# Matching a Nanobody to a Greasy Groove with a Charged Edge

The target is a GIY-YIG domain-containing protein, and the binder is a nanobody, a single antibody domain that reaches its target mainly through three loops, CDR1, CDR2 and CDR3. The site poses a mixed chemical problem. Helix residues L42, I46 and L50 and strand residues I72 and I74 offer apolar surface, but acidic E43 sits among them. Around them run loops with exposed backbone: K52 and D53 on one side, G130, M131 and F132 on another. A binder must fill the greasy parts without stranding polar groups.

All structures and all binding outcomes here are computed, not measured, so each effect is a prediction.

Target: MKGSYVLIIEMDREMEIEVGRLGPIIFKKGYYLYVGSAMNGLEARISRHLSKDKKMRWHVDYILGIGKIVDIYIKPHERVECLIAEKLSRIFDSIPKFGSSDCKCRSHLFYSRNLKQAKDTLSSLGLMRGMFLNR

Starting nanobody: QVQLVESGGGLVQAGGTLKLSCAASGSITFDLLAAWYRQAPGKQRELVASILLESATDYADSVKGRFTISKDNAENTLYLRMNSLKPEDTAVYYCKAKDFRGGNPNTYWGQGTQVTVSS

This is the structural model for those sequences.
């Protein structure tokens, strides 16, 4: 199954992390919305993001090393990651150039202080709520 | 010990209906993936149907419109309703689960149940 997805990643404290060639980034306490696509398979991609046993390849791997995925939203069968990112950029602050090397979007990582607002926004964009991790 | 147990297989005439069940015991869940695979003699195991996360479903082209995958989280059970069965559907059917237990994805397979469709 192909499609697009958004990870909601919880940061339980503020931390500064070296994110590959992006350099040092300060991640605030709160929730990060990471937008991606899995045109080779949603299941395999999501499983990789959830796994602790992986090599660092993408910008998102660095925040996943210190943050926790608390929810996942999906849009099956559609390659709409850049459209989702554009819509989120109108609502949430972004981490510039994060995860967007293959896209004209400014970023694929967004910050929300409020988990409910993040979930409500993703639902309003027509994404299916995928997984309840223990909240 | 934790395991997946398939049931509901058997012999049926072409055009018939079967309902497969897969009961998960212990702490196994279908939270990440719930799937049915099948393997006919001399062939590779192939995906039949899957539920990704809570609701995203996928079907092999050969079964679309005839088979329906569903799960019951309260009973921790996966189902496959098979309608309009064909001799080509003859195979061992396997249940697959992925969950997120202990902070990592875990994968489980059942032992299989035989489905035989006579012409």
């Amino acid at each position: 199954m192909k499609g697009s997805y958004v990870l909601i990643i919880e940061m339980d404290r503020e931390m500064e992390i070296e994110v590959g060639r992006l350099g040092p980034i300060i991640f605030k306490k709160g929730y990060y919305l990471y937008v991606g696509s899995a045109m080779n398979g949603l299941e395999a991609r999501i499983s990789r993001h959830l796994s602790k046993d992986k090599k660092m390849r993408w910008h998102v791997d660095y925040i996943l090393g210190i943050g926790k995925i608390v929810d996942i939203y999906i849009k099956p069968h559609e390659r709409v990651e850049c459209l989702i990112a554009e819509k989120l950029s109108r609502i949430f602050d972004s981490i510039p150039k994060f995860g967007s090397s293959d896209c004209k979007c400014r970023s694929h990582l967004f910050y929300s202080r409020n988990l409910k607002q993040a979930k409500d926004t993703l639902s309003s964009l027509g994404l299916m709520r995928g997984m309840f991790l223990n909240r | 010990q934790v395991q997946l147990v398939e049931s509901g297989g058997g012999l049926v005439q072409a055009g018939g209906t079967l309902k497969l069940s897969c009961a998960a015991s212990g702490s196994i869940t279908f939270d990440l993936l719930a799937a049915w695979y099948r393997q006919a003699p001399g062939k590779q195991r192939e995906l039949v149907a899957s539920i990704l996360l809570e609701s995203a479903t996928d079907y092999a082209d050969s079964v679309k419109g005839r088979f329906t995958i569903s799960k019951d989280n309260a009973e921790n059970t996966l189902y496959l309703r098979m309608n309009s069965l064909k001799p080509e559907d003859t195979a061992v059917y396997y249940c697959k689960a992925k969950d997120f237990r202990g902070g990592n994805p875990n994968t489980y397979w059942g032992q299989g149940t035989q489905v035989t469709v006579s012409s």

Residues are numbered sequentially along each chain, not by an antibody scheme. In the starting model, L32, L33, L52 and L53 supply apolar contacts, K98 forms a salt bridge with target E43, and the N104 side chain hydrogen-bonds to the backbone of target K52. Each mutant below is compared with the baseline, the running best design.

## E54→R + F100→L

Under E54→R plus F100→L, in CDR2 and CDR3, the interface with the target is predicted to become stronger. The mutant becomes the baseline. E54 packs against target M131, whereas R54 lies against F132. F100 meets L50; L100 keeps that contact and adds F132. The smaller leucine may suit this apolar corner better than the phenylalanine ring, though the two edits are not separated.

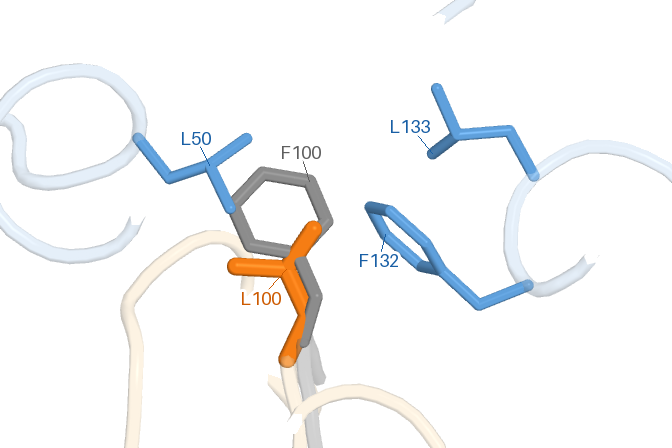
F100→L near target residues L50, F132 and L133, with the old side chain in gray, the new one in orange and the target's residues in blue. Here and below, any dashes link polar atoms that lie close in one sampled model; the text goes by what most predictions agree on, which may be fewer bonds.

## R54→G + P105→F

The R54→G plus P105→F mutant is compared with the baseline, and its predicted binding is much worse. The baseline stays. R54 packs on target F132, while G54 only grazes M131. P105 touches S47, L50 and S51, but F105 keeps S47 alone. Elsewhere, L32 loses L50 and the N104 side chain loses its hydrogen bonds to D53 and the K52 backbone. Glycine has no side chain to replace arginine's reach, which may be part of the cost.

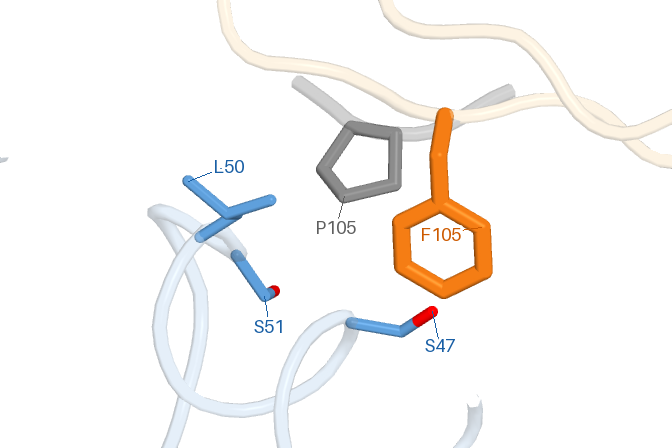
P105→F beside target residues S47, L50 and S51.

## L52→N + N104→Y

With L52→N and N104→Y present, the binder's hold on the target is predicted to loosen greatly. The baseline is kept. L52, in CDR2, packs against target M1, L42 and E43; N104, in CDR3, hydrogen-bonds through its side chain to D53 and the K52 backbone. The mutant's placement is too uncertain to assign new contacts. Polar asparagine is probably a poor substitute for leucine beside M1 and L42, but the share owed to N104→Y is unknown.

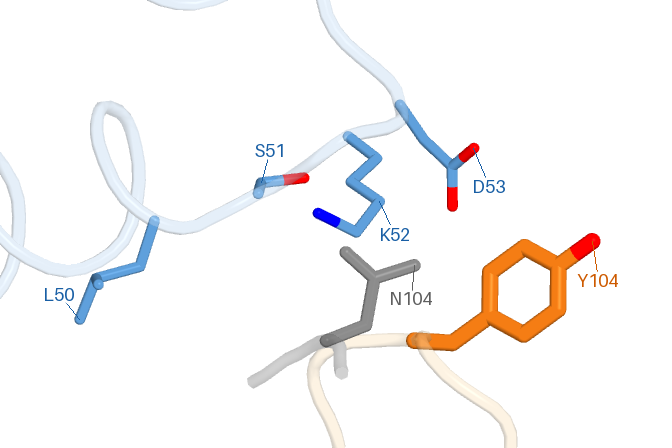
N104→Y laid onto the earlier design's pose, near target residues L50, S51, K52 and D53.

## L32→I + S55→A

For L32→I plus S55→A, relative to the baseline, predicted binding improves. Both edits are carried forward. The contacts hardly register the change: I32, in CDR1, still packs on target L50, and A55, in CDR2, still packs on M128 as S55 does. Removing a hydroxyl beside apolar M128 may help slightly, but the contact list does not really explain the gain.

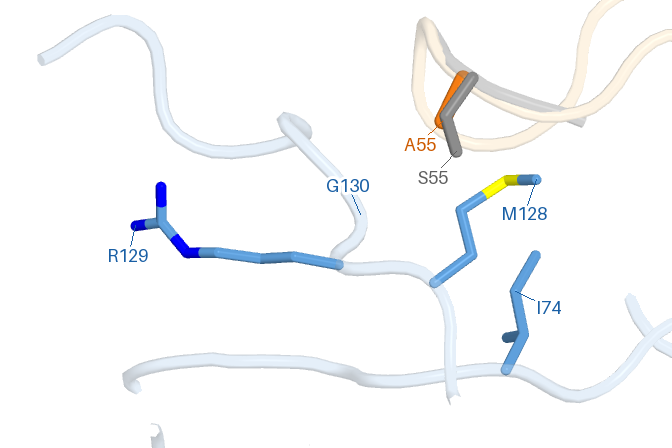
S55→A near target residues I74, M128, R129 and G130.

## L52→F + L53→Y

Under L52→F plus L53→Y, the interface with the target is predicted to become far weaker. The baseline is unchanged. Here L52 covers target M1, L42 and E43, while its neighbor L53 packs among I46, I72, G130 and F132 and shares a backbone-to-backbone hydrogen bond with M131. The model finds no reliable position for the mutant. Both new side chains are larger, so crowding in this apolar region is a reasonable suspicion.

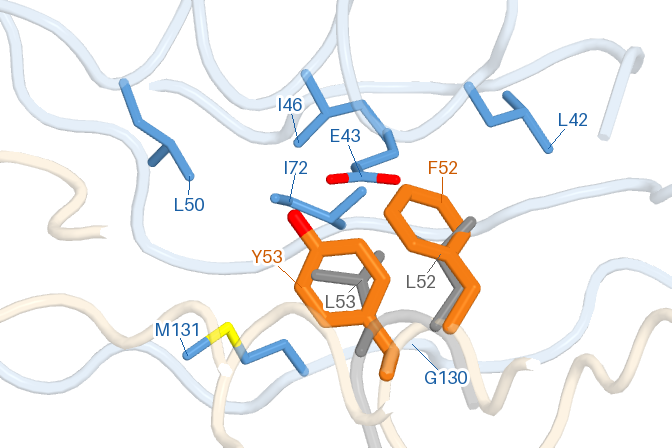
L52→F and L53→Y near target residues L42, E43, I46, L50, I72, G130 and M131.

## S50→Y + L52→V

The S50→Y plus L52→V mutant is compared with the baseline, and its predicted binding is worse. Neither edit is kept. S50 only brushes target M1; Y50 packs on it and hydrogen-bonds through its side chain to the M1 backbone. V52, however, keeps M1 and E43 but loses L42. D31, I32 and L53 gain contact with M131, while L53 gives up G130 and F132 and D58 gives up M1. Valine is shorter than leucine, which may explain the lost reach to L42; the new tyrosine contacts do not compensate.

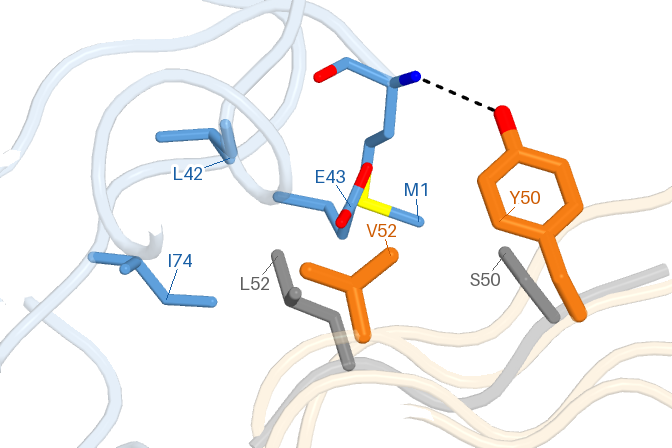
S50→Y and L52→V near target residues M1, L42, E43 and I74.

## L52→F + L53→I

With L52→F and L53→I present, the binder's hold on the target is predicted to loosen greatly. The baseline remains in place. F52 preserves all of L52's contacts, with target M1, L42 and E43, and adds I46. I53 keeps I72 and G130 and gains I74, but loses I46, F132 and the backbone hydrogen bond with M131. Isoleucine is as greasy as leucine but differently branched, so the shape of residue 53 may matter as well as its polarity.

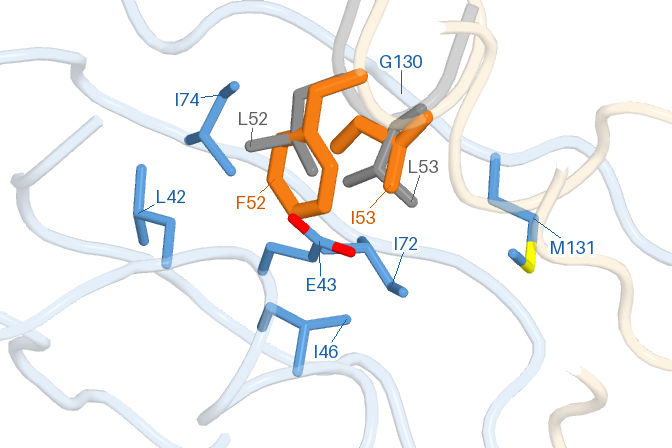
L52→F and L53→I near target residues L42, E43, I46, I72, I74, G130 and M131.

## L52→F + D58→G

For L52→F plus D58→G, relative to the baseline, predicted binding deteriorates. The baseline stands. F52 again keeps target M1, L42 and E43, now adding both I46 and I74. G58 merely grazes M1, where D58 packs, and L53 loses I46. The larger ring may be taking space on I46 that L53 otherwise uses. More contacts at one position need not mean a better interface.

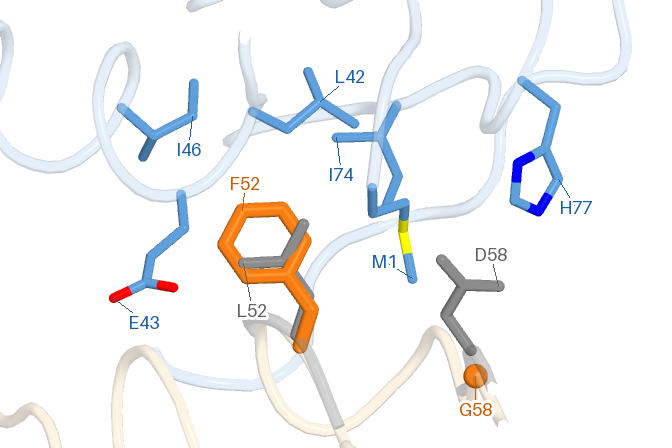
L52→F and D58→G near target residues M1, L42, E43, I46, I74 and H77.

## L53→Y + R54→W

Under L53→Y plus R54→W, the interface with the target is predicted to become far weaker. The mutant is set aside. In the baseline, L53 packs on target I46, I72, G130 and F132 and holds M131 by a backbone hydrogen bond, while R54 packs on M131. No dependable arrangement emerges for the mutant. Tyrosine brings a polar hydroxyl and extra bulk into an apolar setting, a plausible but unproven source of trouble.

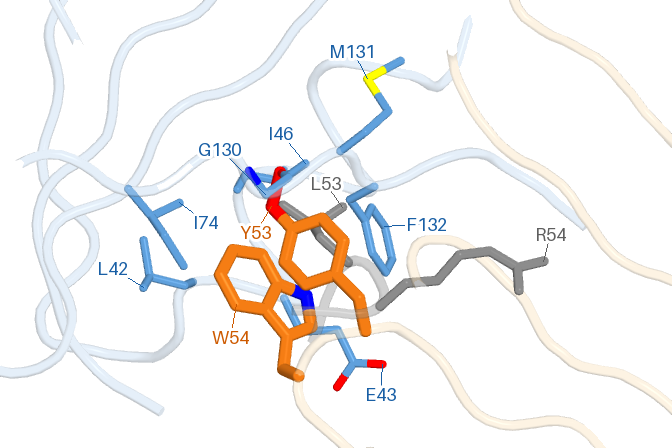
L53→Y and R54→W near target residues L42, E43, I46, I74, G130, M131 and F132.

## D58→G + P105→K

The D58→G plus P105→K mutant is compared with the baseline, and its predicted binding is much worse. The baseline is retained. D58 packs on target M1, and P105 packs on S47, L50 and S51. With both edits, the modeled placement is unreliable, so the new contacts cannot be read. Lysine's charge is likely unwelcome against apolar L50, though the loss cannot be assigned to either edit.

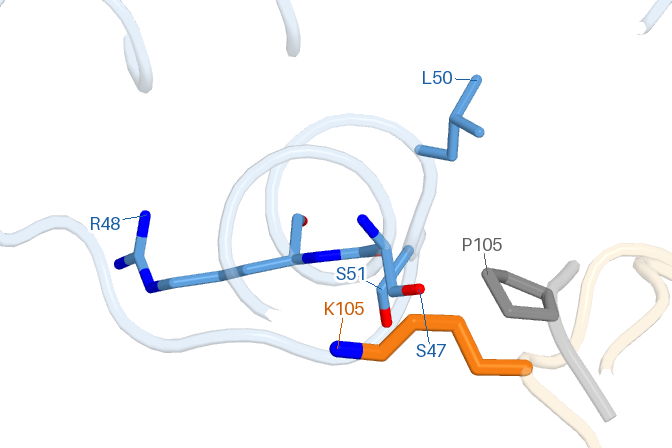
P105→K laid onto the earlier design's pose, near target residues S47, R48, L50 and S51.

## I32→F + L53→M

With I32→F and L53→M present, the binder's hold on the target is predicted to loosen greatly. Neither edit enters the baseline. I32 packs on target L50 alone, while F32 spreads over E43, I46, S47, L50 and M131. M53 keeps I72 and G130 and adds I74 and M131 packing, but loses I46, F132 and the backbone hydrogen bond with M131. R54 also leaves M131, and L100 trades F132 for M131. The bulky ring at 32 may shift its neighbors, so its own broad contact is no sign of a better fit.

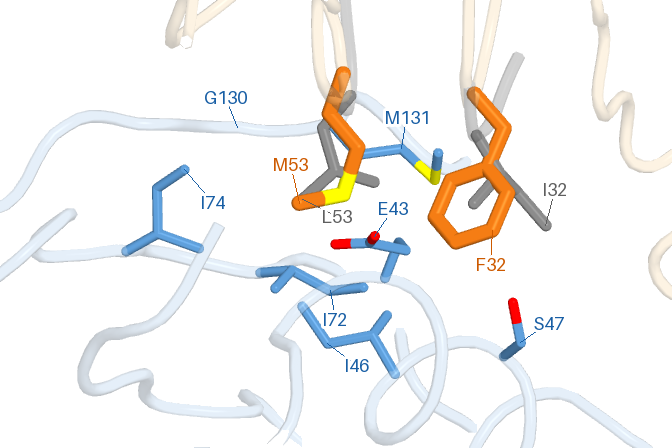
I32→F and L53→M near target residues E43, I46, S47, I72, I74, G130 and M131.

## L33→F + P105→V

For L33→F plus P105→V, relative to the baseline, predicted binding improves. Both edits join the baseline. F33, in CDR1, still packs on target E43, as L33 does. V105 keeps S47 and L50 and exchanges packing on S51 for a hydrogen bond from its own backbone to that residue. G103 gains a backbone-to-backbone hydrogen bond with K52, I32 gains F132, and N104 gains S51. In return, L100 loses F132 and K98 loses a hydrogen bond to S47. Valine's backbone can hydrogen-bond more freely than proline's, which may help CDR3 settle, though L33→F could also contribute.

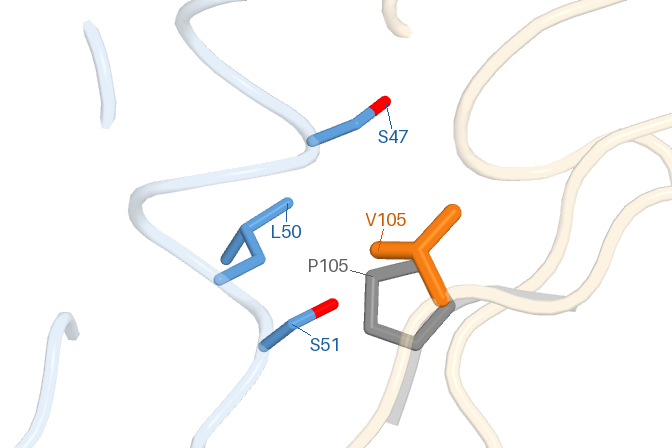
P105→V near target residues S47, L50 and S51.

## I32→F + R54→L

Under I32→F plus R54→L, the interface with the target is predicted to become far weaker. The baseline does not change. I32 now packs on target L50 and F132; R54 packs on M131 and hydrogen-bonds to its backbone through the side chain. The mutant yields no trustworthy contacts. Leucine's side chain cannot form that hydrogen bond, a likely loss, but I32→F clouds the comparison.

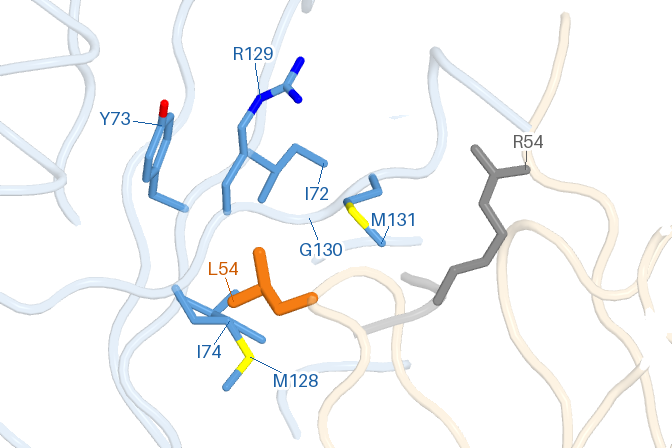
R54→L laid onto the earlier design's pose, near target residues I72, Y73, I74, M128, R129, G130 and M131.

## D31→V + T57→W

The D31→V plus T57→W mutant is compared with the baseline, and its predicted binding is worse. The baseline carries on. Both positions are marginal: D31 skims target F132 and V31 skims M131, while T57 and W57 alike only graze M1. The one clear loss is I32's packing on F132. Large tryptophan gains no firm contact here, and the contacts leave most of the decline unexplained.

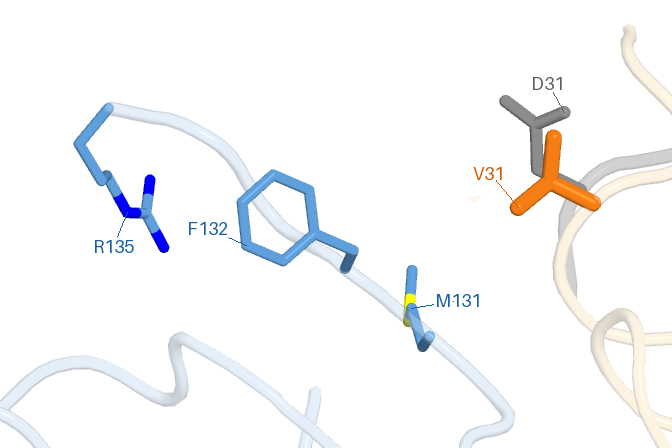
D31→V near target residues M131, F132 and R135.

## R54→L + G102→R

With R54→L and G102→R present, the binder's hold on the target is predicted to loosen greatly. The edits are dropped. R54 provides packing and a side-chain hydrogen bond at target M131, while G102 barely meets K52. The mutant cannot be placed with confidence. An arginine at 102 would bring positive charge near positively charged K52, a possible penalty on top of losing R54.

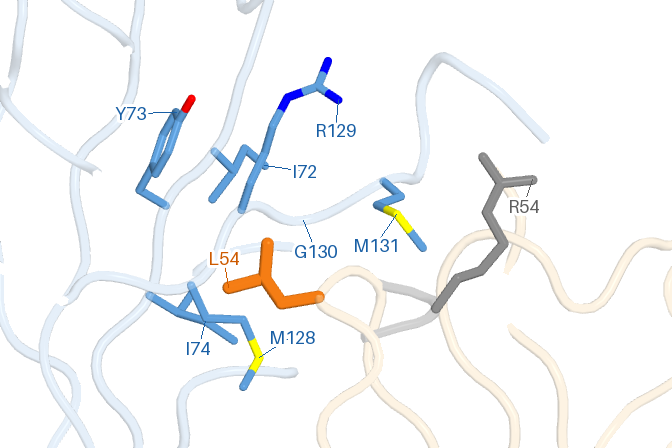
R54→L laid onto the earlier design's pose, with target residues I72, Y73, I74, M128, R129, G130 and M131.

## R54→L + V105→A

For R54→L plus V105→A, relative to the baseline, predicted binding deteriorates sharply. The baseline holds its place. R54 engages target M131 as before, and V105 packs on S47 and L50 while its backbone hydrogen-bonds to S51. The modeled pose is again too doubtful to show what replaces them. Alanine is smaller than valine and probably fills less of the space by L50, but R54→L is present too.

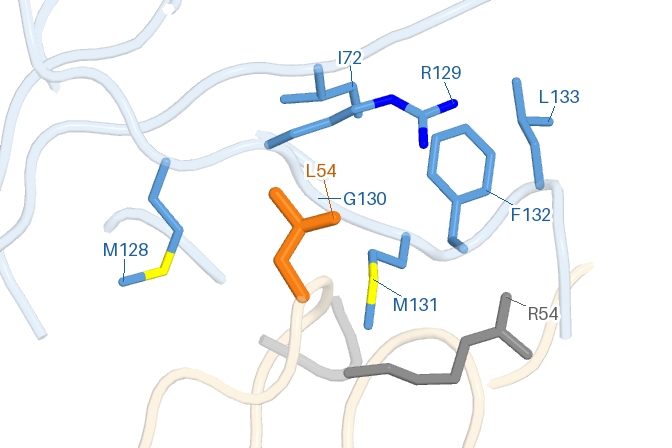
R54→L laid onto the earlier design's pose, with target residues I72, M128, R129, G130, M131, F132 and L133.

## G103→Y + V105→L

Under G103→Y plus V105→L, the interface with the target is predicted to become far weaker. The baseline survives intact. Y103 packs on target K52 but loses G103's backbone hydrogen bond with it. L105 keeps S47 and loses both L50 and the backbone bond to S51. Further away, L52 loses M1, L53 loses its backbone bond with M131, and L100 loses L50. Added bulk in CDR3 may push the loop out of place, with effects reaching CDR2.

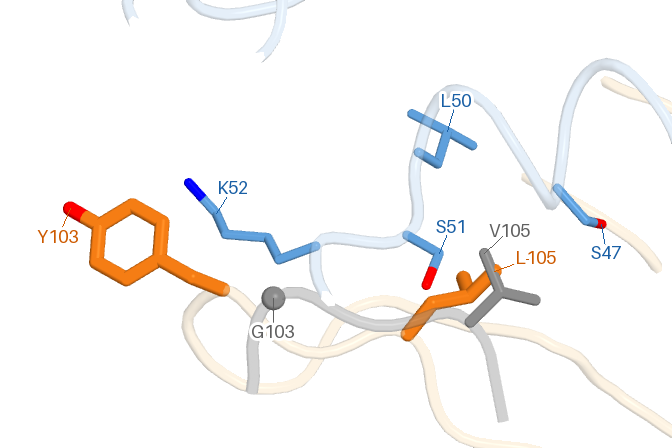
G103→Y and V105→L near target residues S47, L50, S51 and K52.

## F33→K + R54→W

The F33→K plus R54→W mutant is compared with the baseline, and its predicted binding is much worse. The baseline is not replaced. F33 packs on target E43, and R54 packs on M131 and hydrogen-bonds to its backbone. No settled pose shows what K33 or W54 would touch. Lysine opposite E43 looks attractive by charge, but K98 already forms a salt bridge there, so a second positive charge may add little.

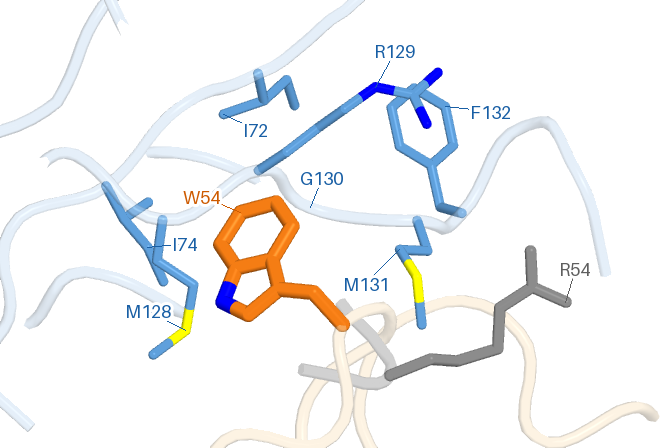
R54→W laid onto the earlier design's pose, near target residues I72, I74, M128, R129, G130, M131 and F132.

## The final design

The overall best design is the baseline after L33→F plus P105→V. It combines L32→I, L33→F, E54→R, S55→A, F100→L and P105→V, and its predicted binding is far better than that of the starting nanobody.

Final nanobody: QVQLVESGGGLVQAGGTLKLSCAASGSITFDIFAAWYRQAPGKQRELVASILLRAATDYADSVKGRFTISKDNAENTLYLRMNSLKPEDTAVYYCKAKDLRGGNVNTYWGQGTQVTVSS

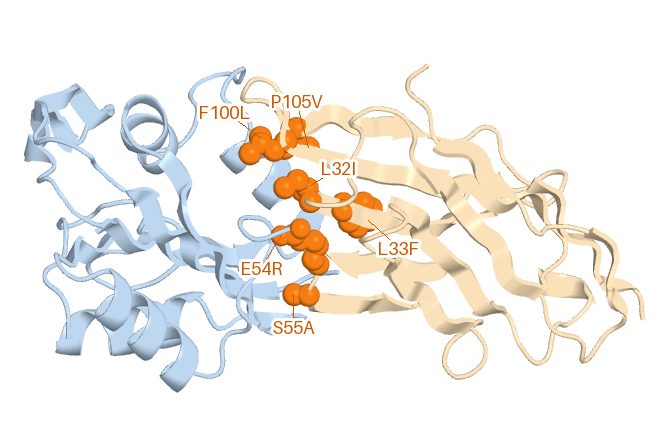
The whole final complex, with the target in pale blue, the binder in pale orange and the side chains that differ from the start as orange spheres.

## What this target wants from a binder

The predictions favor a leucine pair at the center of CDR2. L52 covers target M1, L42 and E43, and asparagine, valine and phenylalanine all accompany losses. L53 reaches I46, I72, G130 and F132 while its backbone holds M131; tyrosine, isoleucine and methionine all fare much worse. Beside them, arginine is favored at 54, where it can both pack on M131 and hydrogen-bond to its backbone. Glycine, leucine and tryptophan there all coincide with large losses.

In CDR1, the predictions favor isoleucine at 32 over phenylalanine, and phenylalanine at 33 over lysine. In CDR3, they favor leucine at 100 by L50, and a compact, apolar valine at 105, which packs on S47 and L50 while its backbone meets S51. Keeping G103 and N104 preserves hydrogen bonds around K52 and D53, and K98 answers the charge of E43.

What to avoid is extra bulk that displaces neighbors, polar or charged groups against the greasy surface, and trust in contact gains at a single residue. These lessons stay provisional: every mutant pairs two edits, so no position's effect is fully isolated.